The target is an ESAT-6-like protein from Eubacteriales.

Target sequence: MAERITVTPEELRTSSSNFTTKSGQIREILSYLRTEVNNLEASWKGAAQSQFFVMYSEMESTLNQFPDVLDGISGQLTTVADTLEETDEALKTALQG

Starting binder sequence: DDDDEKEIERRIAKLFAAVLQLIADVLDNDLVREVIESNGKLGGLFSALEEVPDIAKRNPDGDDEEFWRLMRELAKLS

Backbone model:
């Protein structure tokens, strides 16, 4: 009960699509954040301005790791779904013999 | 000008808190969490993102010191 594998290709493809959707949502949020930060850059005054942009760039790079990993997992789930369909087809063929 | 700079910093803190909360909400899924927690860097990043709602509740006026601490922690995990 601690570890169970989704057994149907359809469920795997649904999970794969969910990961791709979540990846896209994060990329859109990060794009929105970059736009707002760029707008604030024009109005920012103070000694800390350059340090903020360095820290923001590092944080943006770090946050982009989430959608990259999610996209990778989505691809892996698709591959497993494809493999299960191929295995199931081979089993059906063998059983007909 | 100091007062203006503090107001800009507060607006930035509120913007980032809202954005980081949105990202945390997108990542709030059992399978996503399992993968993130198995990746040491991403696990630390996700834990920092989960702090955002608690920080916002404790500092409704946008405490710049706590916001900048979170930002530095997030940057450090890259």
């Amino acid at each position: 009960m601690a570890e169970r594998i989704t057994v149907t290709p359809e469920e795997l493809r649904t999970s794969s699509s969910n990961f791709t959707t979540k990846s896209g949502q994060i990329r859109e949020i990060l794009s929105y954040l970059r736009t707002e930060v760029n707008n604030l850059e024009a109005s920012w005054k103070g000694a800390a301005q350059s340090q903020f942009f360095v820290m923001y760039s590092e944080m943006e790079s770090t946050l982009n790791q989430f959608p990259d990993v999610l996209d990778g997992i989505s691809g892996q789930l698709t591959t497993v779904a494809d493999t299960l369909e191929e295995t199931d087809e081979a089993l059906k063929t063998a059983l007909q013999g | 000008d100091d007062d203006d700079e503090k107001e800009i910093e507060r607006r930035i803190a509120k913007l980032f808190a809202a954005v980081l909360q949105l990202i945390a909400d997108v990542l709030d899924n059992d399978l996503v969490r399992e993968v993130i927690e198995s990746n040491g860097k991403l696990g630390g990043l996700f834990s920092a993102l989960e702090e955002v709602p608690d920080i916002a509740k404790r500092n409704p006026d946008g405490d710049d010191e706590e916001f900048w601490r979170l930002m530095r922690e997030l940057a450090k995990l890259s």

Every structure and outcome here comes from computer modelling, and none is an experimental measurement.

Round 1 makes V19A, and the variant is predicted to bind more tightly than the starting design. In the binder's first helix, Val19 lies against target Ile29 and Leu33, while alanine reaches only Leu33. The lost contact does not explain a gain, though a smaller side chain may let the helices settle together more easily. This variant becomes the working design.

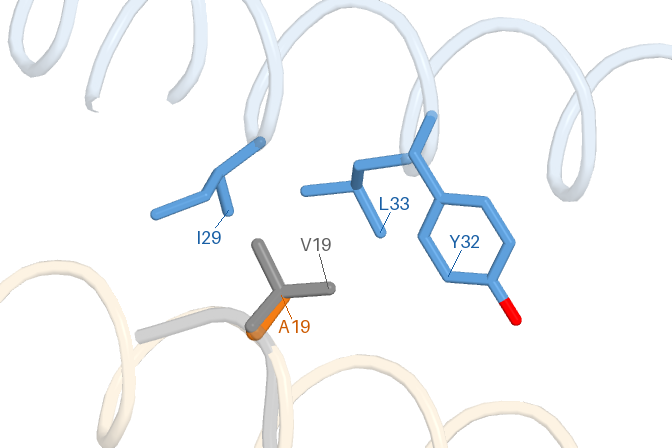
V19A beside target Ile29, Tyr32 and Leu33, with the old side chain in gray, the new one in orange and target residues in blue. The close-ups each come from a single predicted structure, whose polar contacts are dashed; a bond that most other predictions lack is treated as absent in the text.

Round 2 makes L20F, and modelled binding moves sharply upward. This first-helix position meets target Leu63 before and after, so the larger aromatic ring may simply fill the hydrophobic space better. Other contacts shift too: binder Leu27 picks up target Leu70 and binder Leu31 picks up target Ile73, while binder Ile23 loses target Leu30. L20F is carried forward.

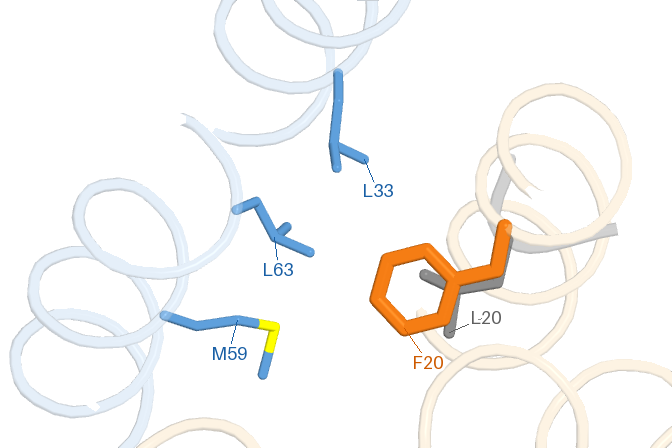
L20F with target Leu33, Met59 and Leu63.

Round 3 pairs L27V with S78L, and the variant is expected to fall far short of the working design in binding. Binder Leu27, late in the first helix, nestles among target Ile26, Phe66 and Leu70, whereas valine only grazes Ile26. At the binder's C-terminus, leucine trades a backbone hydrogen bond to target Thr62 for contact with Glu58, Met59 and Thr62. Withdrawing from the hydrophobic cluster is a plausible cause, but the two effects cannot be separated. Neither substitution is kept.

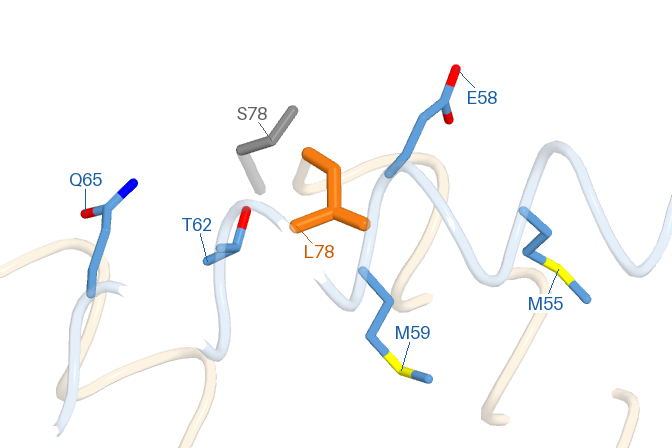
S78L with target Met55, Glu58, Met59, Thr62 and Gln65.

Round 4 makes L42D, giving a variant predicted to bind less tightly than the working design. Leu42, in the binder's third helix, rests against target Gln65. Aspartate finds no lasting partner, and binder Phe20 loses target Leu63. A short, charged side chain probably suits this largely nonpolar face poorly, and Leu42 stays.

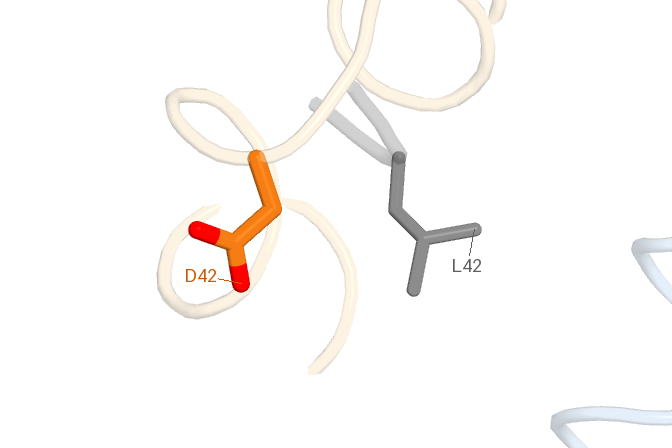
L42D with the old binder laid onto the new pose and no target residue near enough to draw.

Round 5 combines I8L, L27E and V32I, and modelled binding drops steeply. Beforehand, binder Ile8 touches target Trp44, binder Leu27 sits among target Ile26, Phe66 and Leu70, and binder Val32 meets target Phe19, Leu70 and Ile73. The variant cannot be placed reliably, so its contacts are unknown. Burying a charge at position 27 is the likeliest chemical problem, although that substitution is not tested alone. All three are discarded.

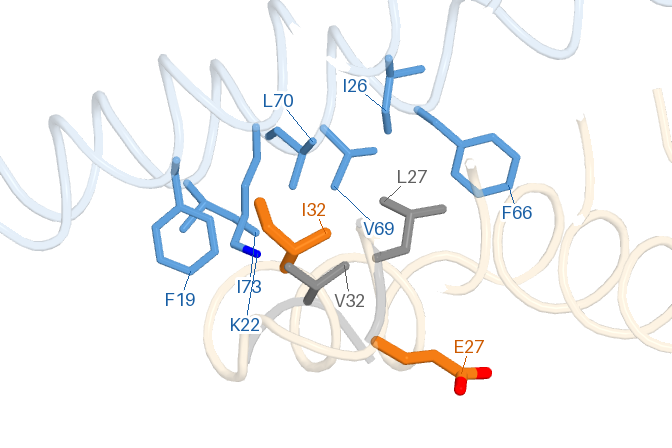
V32I and L27E laid onto the earlier design's pose, near target Phe19, Ile26, Phe66, Leu70 and Ile73.

Round 6 pairs F16H with L77I, and the variant is expected to bind far less well than the working design. Phe16, midway along the binder's first helix, fills a pocket of target Leu33, Val37, Phe52, Tyr56 and Met59, while binder Leu77 only brushes target Thr62. Again, no trustworthy arrangement of the complex emerges. A smaller, more polar ring in that pocket is the natural suspect, but L77I may contribute. Both are dropped.

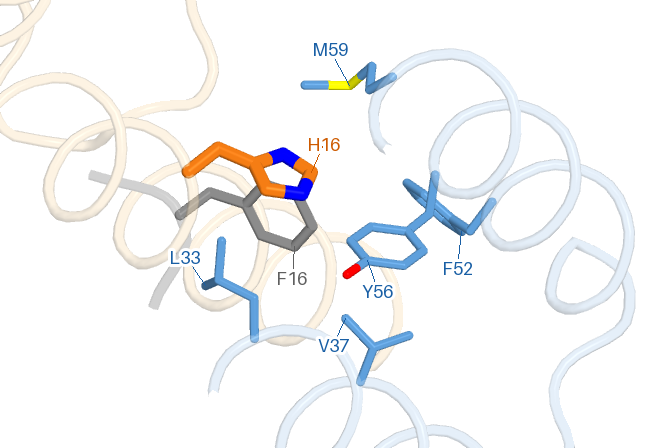
F16H with target Leu33, Val37, Phe52, Tyr56 and Met59.

Round 7 makes W68M, and the variant is predicted to bind less tightly than the working design. In the binder's fourth helix, Trp68 covers target Phe52 and Met55, while methionine retains only Phe52. A slender, flexible chain apparently cannot replace the broad ring, even though it is hydrophobic. Trp68 remains.

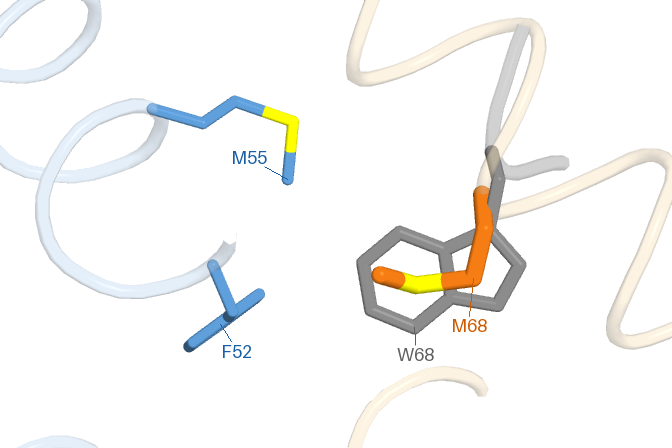
W68M with target Phe52 and Met55.

Round 8 makes F16L, and modelled binding moves downward. Leucine still reaches target Leu33, Tyr56 and Met59 but gives up Val37 and Phe52. Because this substitution comes alone and stays nonpolar, it suggests that the pocket needs the size and shape of phenylalanine as well as its hydrophobicity. Phe16 is retained.

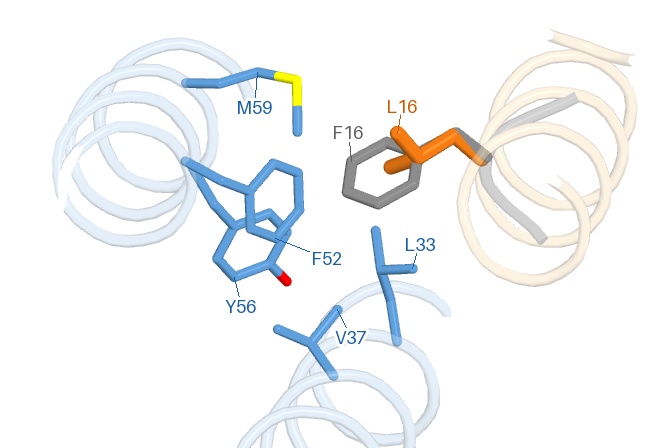
F16L with target Leu33, Val37, Phe52, Tyr56 and Met59.

Round 9 makes M71R, and the variant is expected to fall well below the working design in binding. Met71, in the binder's fourth helix, lies against target Met55 and Met59, which arginine only skims. Binder Leu74 also loses Met59. The charged group probably cannot settle into this nonpolar patch and disturbs its neighbours. The substitution is set aside.

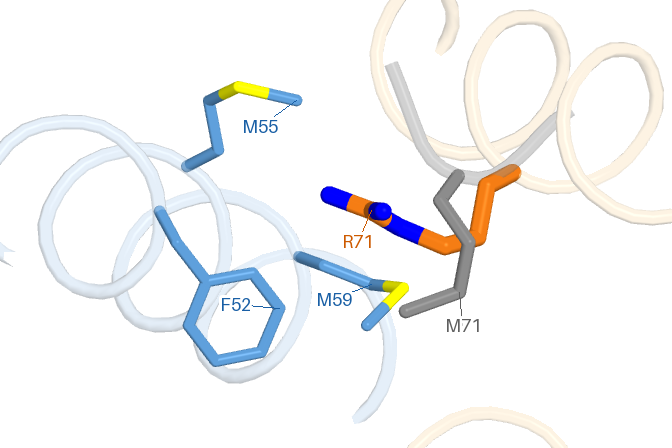
M71R with target Phe52, Met55 and Met59.

Round 10 combines D1S, E5D and I8H, and the variant is predicted to bind more tightly than the working design. All three lie at the binder's N-terminal end, by the target's loop from Trp44 to Ala47. Ser1 brushes target Lys45 and Gly46, where Asp1 had no lasting contact. Glu5 only grazed the loop, but the shorter Asp5 hydrogen-bonds to target Trp44 and the backbone of Ala47 and Ala48.

Where Ile8 touched only target Trp44, His8 also meets Leu40 and Ser43, hydrogen-bonding to the Ser43 side chain and the backbone of Ser43 and Trp44. Binder Asp4 gains bonds to the backbone of target Lys45 and Gly46. Loops expose backbone groups that polar side chains can satisfy, which may explain the gain, but no single substitution can claim it. All three join the working design.

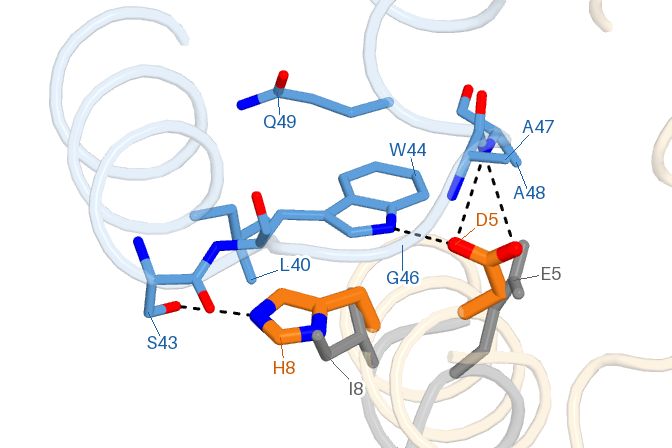
E5D and I8H with target Leu40, Ser43, Trp44, Gly46, Ala47 and Ala48.

Round 11 makes I12A, and modelled binding moves neither up nor down to any clear degree. Ile12, in the binder's first helix, touches target Trp44 and Phe52, and alanine keeps only Phe52. The extra bulk appears dispensable, perhaps because binder Asp5 and His8 already engage Trp44. With no clear gain, Ile12 stays.

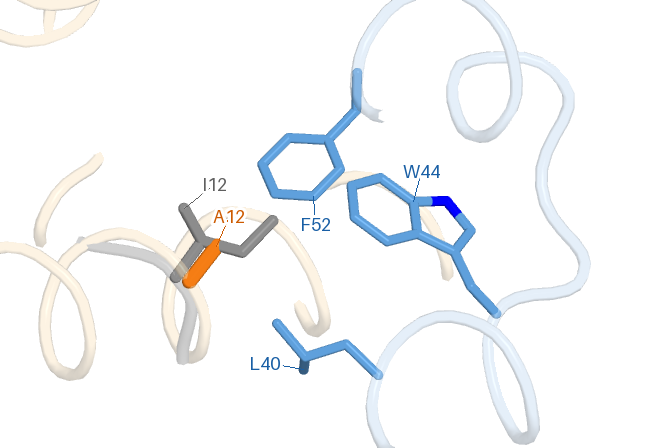
I12A with target Leu40, Trp44 and Phe52.

Round 12 makes H8A, and the variant is expected to roughly equal the working design in binding. Alanine still touches target Trp44 but loses Leu40, Ser43 and the histidine's hydrogen bonds. Binder Asp4 loses its bonds to the loop too, while binder Ile12 picks up target Leu40. The histidine's bonds therefore seem unnecessary for the gain in round 10, perhaps because they largely replace bonds to water. His8 remains in the working design.

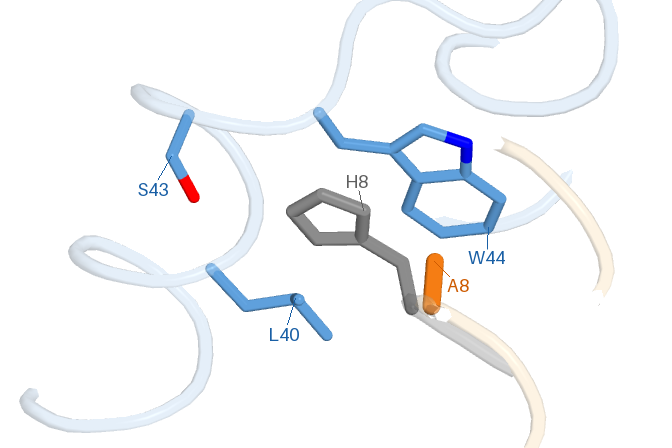
H8A with target Leu40, Ser43 and Trp44.

Round 13 makes W68R, and the variant is predicted to bind less tightly than the working design. Binder Trp68 now leans on target Met55, whereas arginine makes no persistent contact with the target. Both methionine and arginine lose Met55, suggesting that the broad aromatic surface is what this position supplies. W68R is not kept.

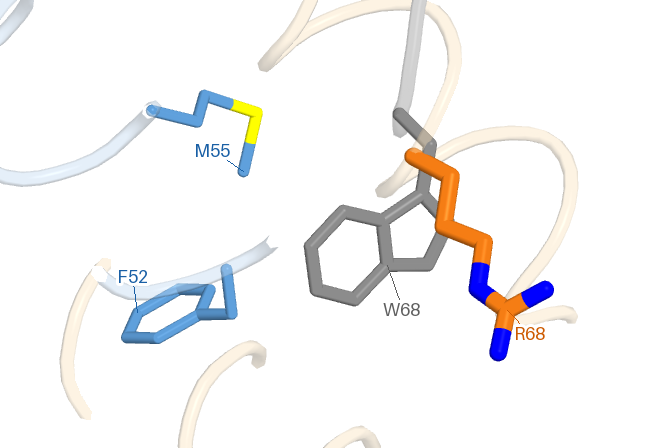
W68R with target Phe52 and Met55.

Round 14 pairs L22R with L31E, and modelled binding moves upward. In the binder's first helix, Arg22 keeps the leucine's contact with target Ile29. In the second helix, Glu31 keeps target Phe19 and adds hydrogen bonds to Ser15 and Asn18, and binder Asn29 also bonds to Asn18. Long polar side chains can preserve nonpolar contact while their tips reach water or polar partners, which plausibly suits the interface rim. The credit cannot be divided, and both are carried forward.

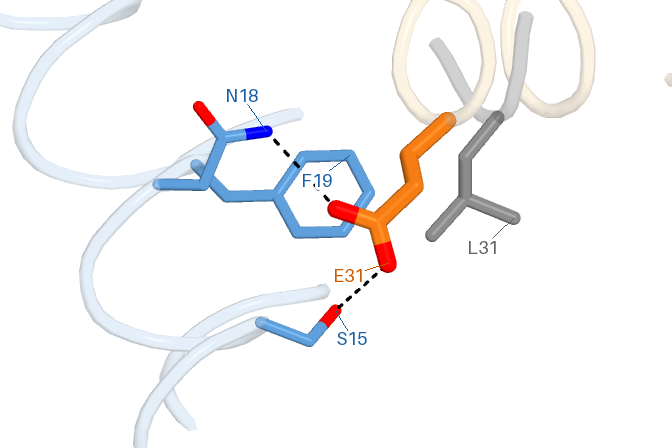
L31E with target Ser15, Asn18 and Phe19.

Round 15 makes M71L, and the variant is expected to about match the working design in binding. Leucine meets target Met55 and Met59 just as methionine does. Set against the arginine result, this suggests that the position needs a nonpolar side chain of about this size, with no special need for sulfur. Met71 stays.

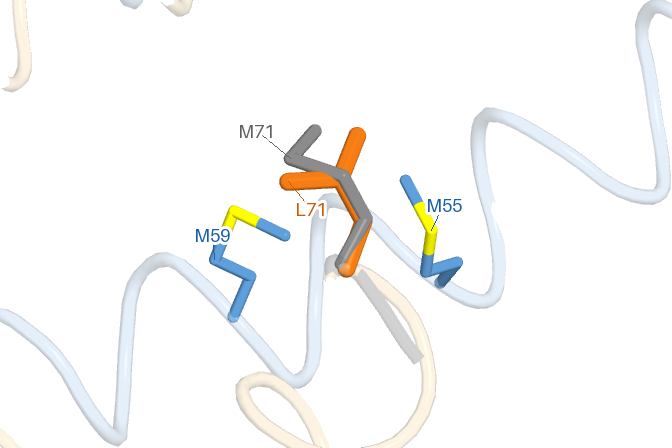
M71L with target Met55 and Met59.

Round 16 pairs L45A with S78N, and the variant is predicted to bind more tightly than the working design. In the binder's third helix, Ala45 keeps target Phe66 but gives up the leucine's contact with Thr62. At the C-terminus, Ser78 only brushes target Thr62 and Gln65, whereas Asn78 settles against Ser61 and Thr62 with a backbone hydrogen bond to Thr62. Binder Arg11 also gains a bond to target Ser43. Less crowding around Thr62, a better-fitting polar end, or both could be responsible. The pair enters the working design.

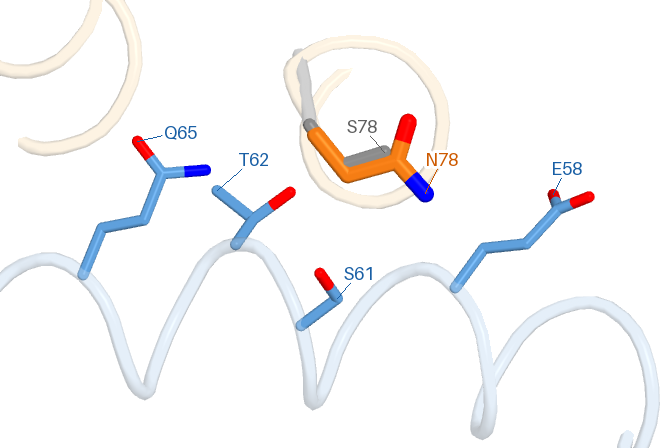
S78N with target Glu58, Ser61, Thr62 and Gln65.

Round 17 makes F46A, and modelled binding stays about level. This third-helix position touches target Phe66 with either side chain, so the ring seems to add little at the interface. Phe46 is left in place.

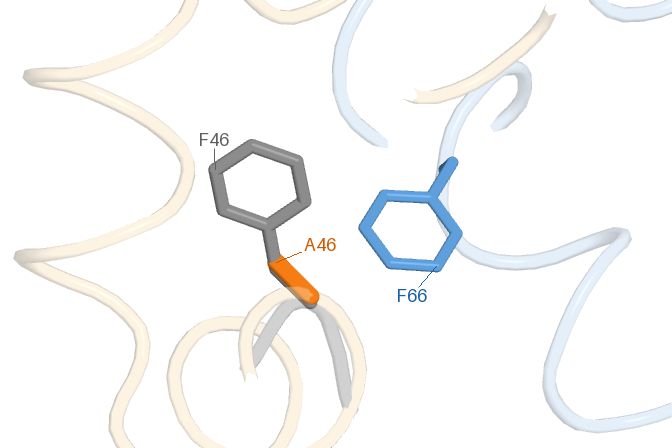
F46A with target Phe66.

Round 18 makes I12W, and the variant is expected to fall short of the working design in binding. Tryptophan keeps the isoleucine's contacts with target Trp44 and Phe52 and spreads to Val37, Leu40, Met55 and Tyr56. However, binder Asp5, His8 and Arg11 lose hydrogen bonds to target Ala47, Trp44 and Ser43, respectively. Since alanine is tolerated here, the large ring probably crowds the site and shifts the helix, despite touching more of the target. Ile12 is retained.

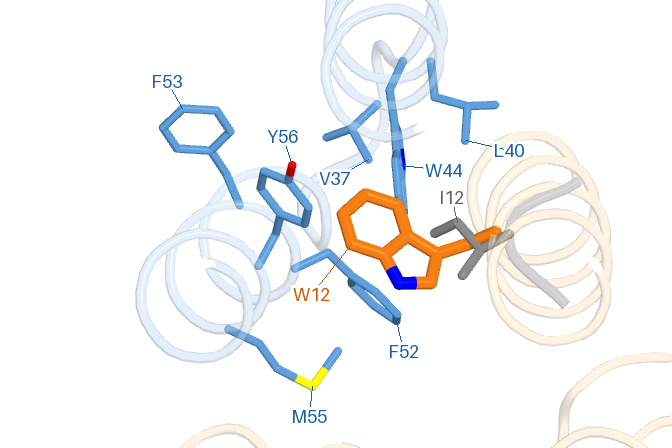
I12W with target Val37, Leu40, Trp44, Phe52, Met55 and Tyr56.

Round 19 pairs D4E with K41I, and the variant is predicted to bind about as tightly as the working design. Binder Glu4 keeps the aspartate's hydrogen bond to the backbone of target Lys45 but loses the one to Gly46. Position 41, in the binder's third helix, only grazes target Gln65 as either lysine or isoleucine. Both sites look peripheral, and neither substitution is adopted.

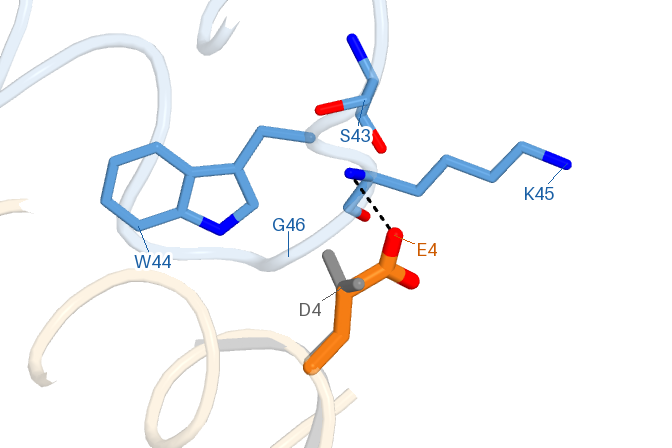
D4E with target Ser43, Trp44, Lys45 and Gly46.

The best design overall comes from round 16 and carries D1S, E5D, I8H, V19A, L20F, L22R, L31E, L45A and S78N. It is predicted to bind far more tightly than the starting design, and its interface is modelled with confidence.

Final binder sequence: SDDDDKEHERRIAKLFAAAFQRIADVLDNDEVREVIESNGKLGGAFSALEEVPDIAKRNPDGDDEEFWRLMRELAKLN

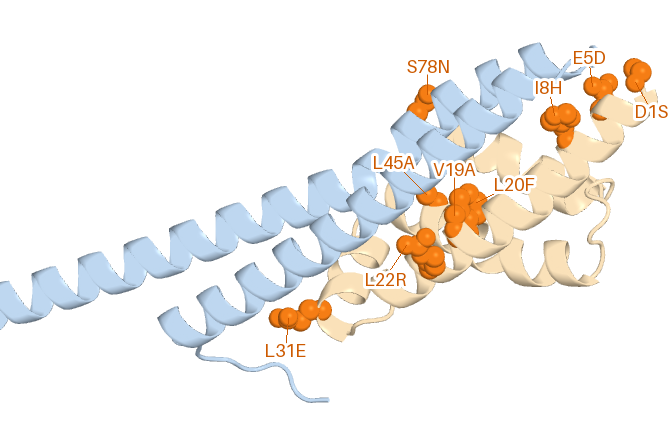
The whole final complex, with the target in pale blue, the binder in pale orange and side chains that differ from the start as orange spheres.

The predictions favor a well-fitted hydrophobic core along the target's helices. On the binder, that means Phe16 in the pocket around target Val37, Phe52 and Tyr56, Phe20 against target Leu63, Trp68 over target Phe52 and Met55, and methionine or leucine at 71 against target Met55 and Met59. Leucine is favored over aspartate at binder position 42, and probably also suits position 27, beside target Ile26 and Phe66, though that evidence comes only from combined substitutions. Alanine is favored over valine at binder position 19 and is tolerated at 8, 12 and 46.

Around the rim, the predictions favor polar partners: binder Asp5 at the target's Trp44 loop, Glu31 at target Ser15 and Asn18, and Asn78 at target Ser61 and Thr62, although each arrives with other substitutions. They argue against charged side chains at binder positions 42, 68 and 71, smaller replacements for Phe16 or Trp68, and a bulky ring at position 12.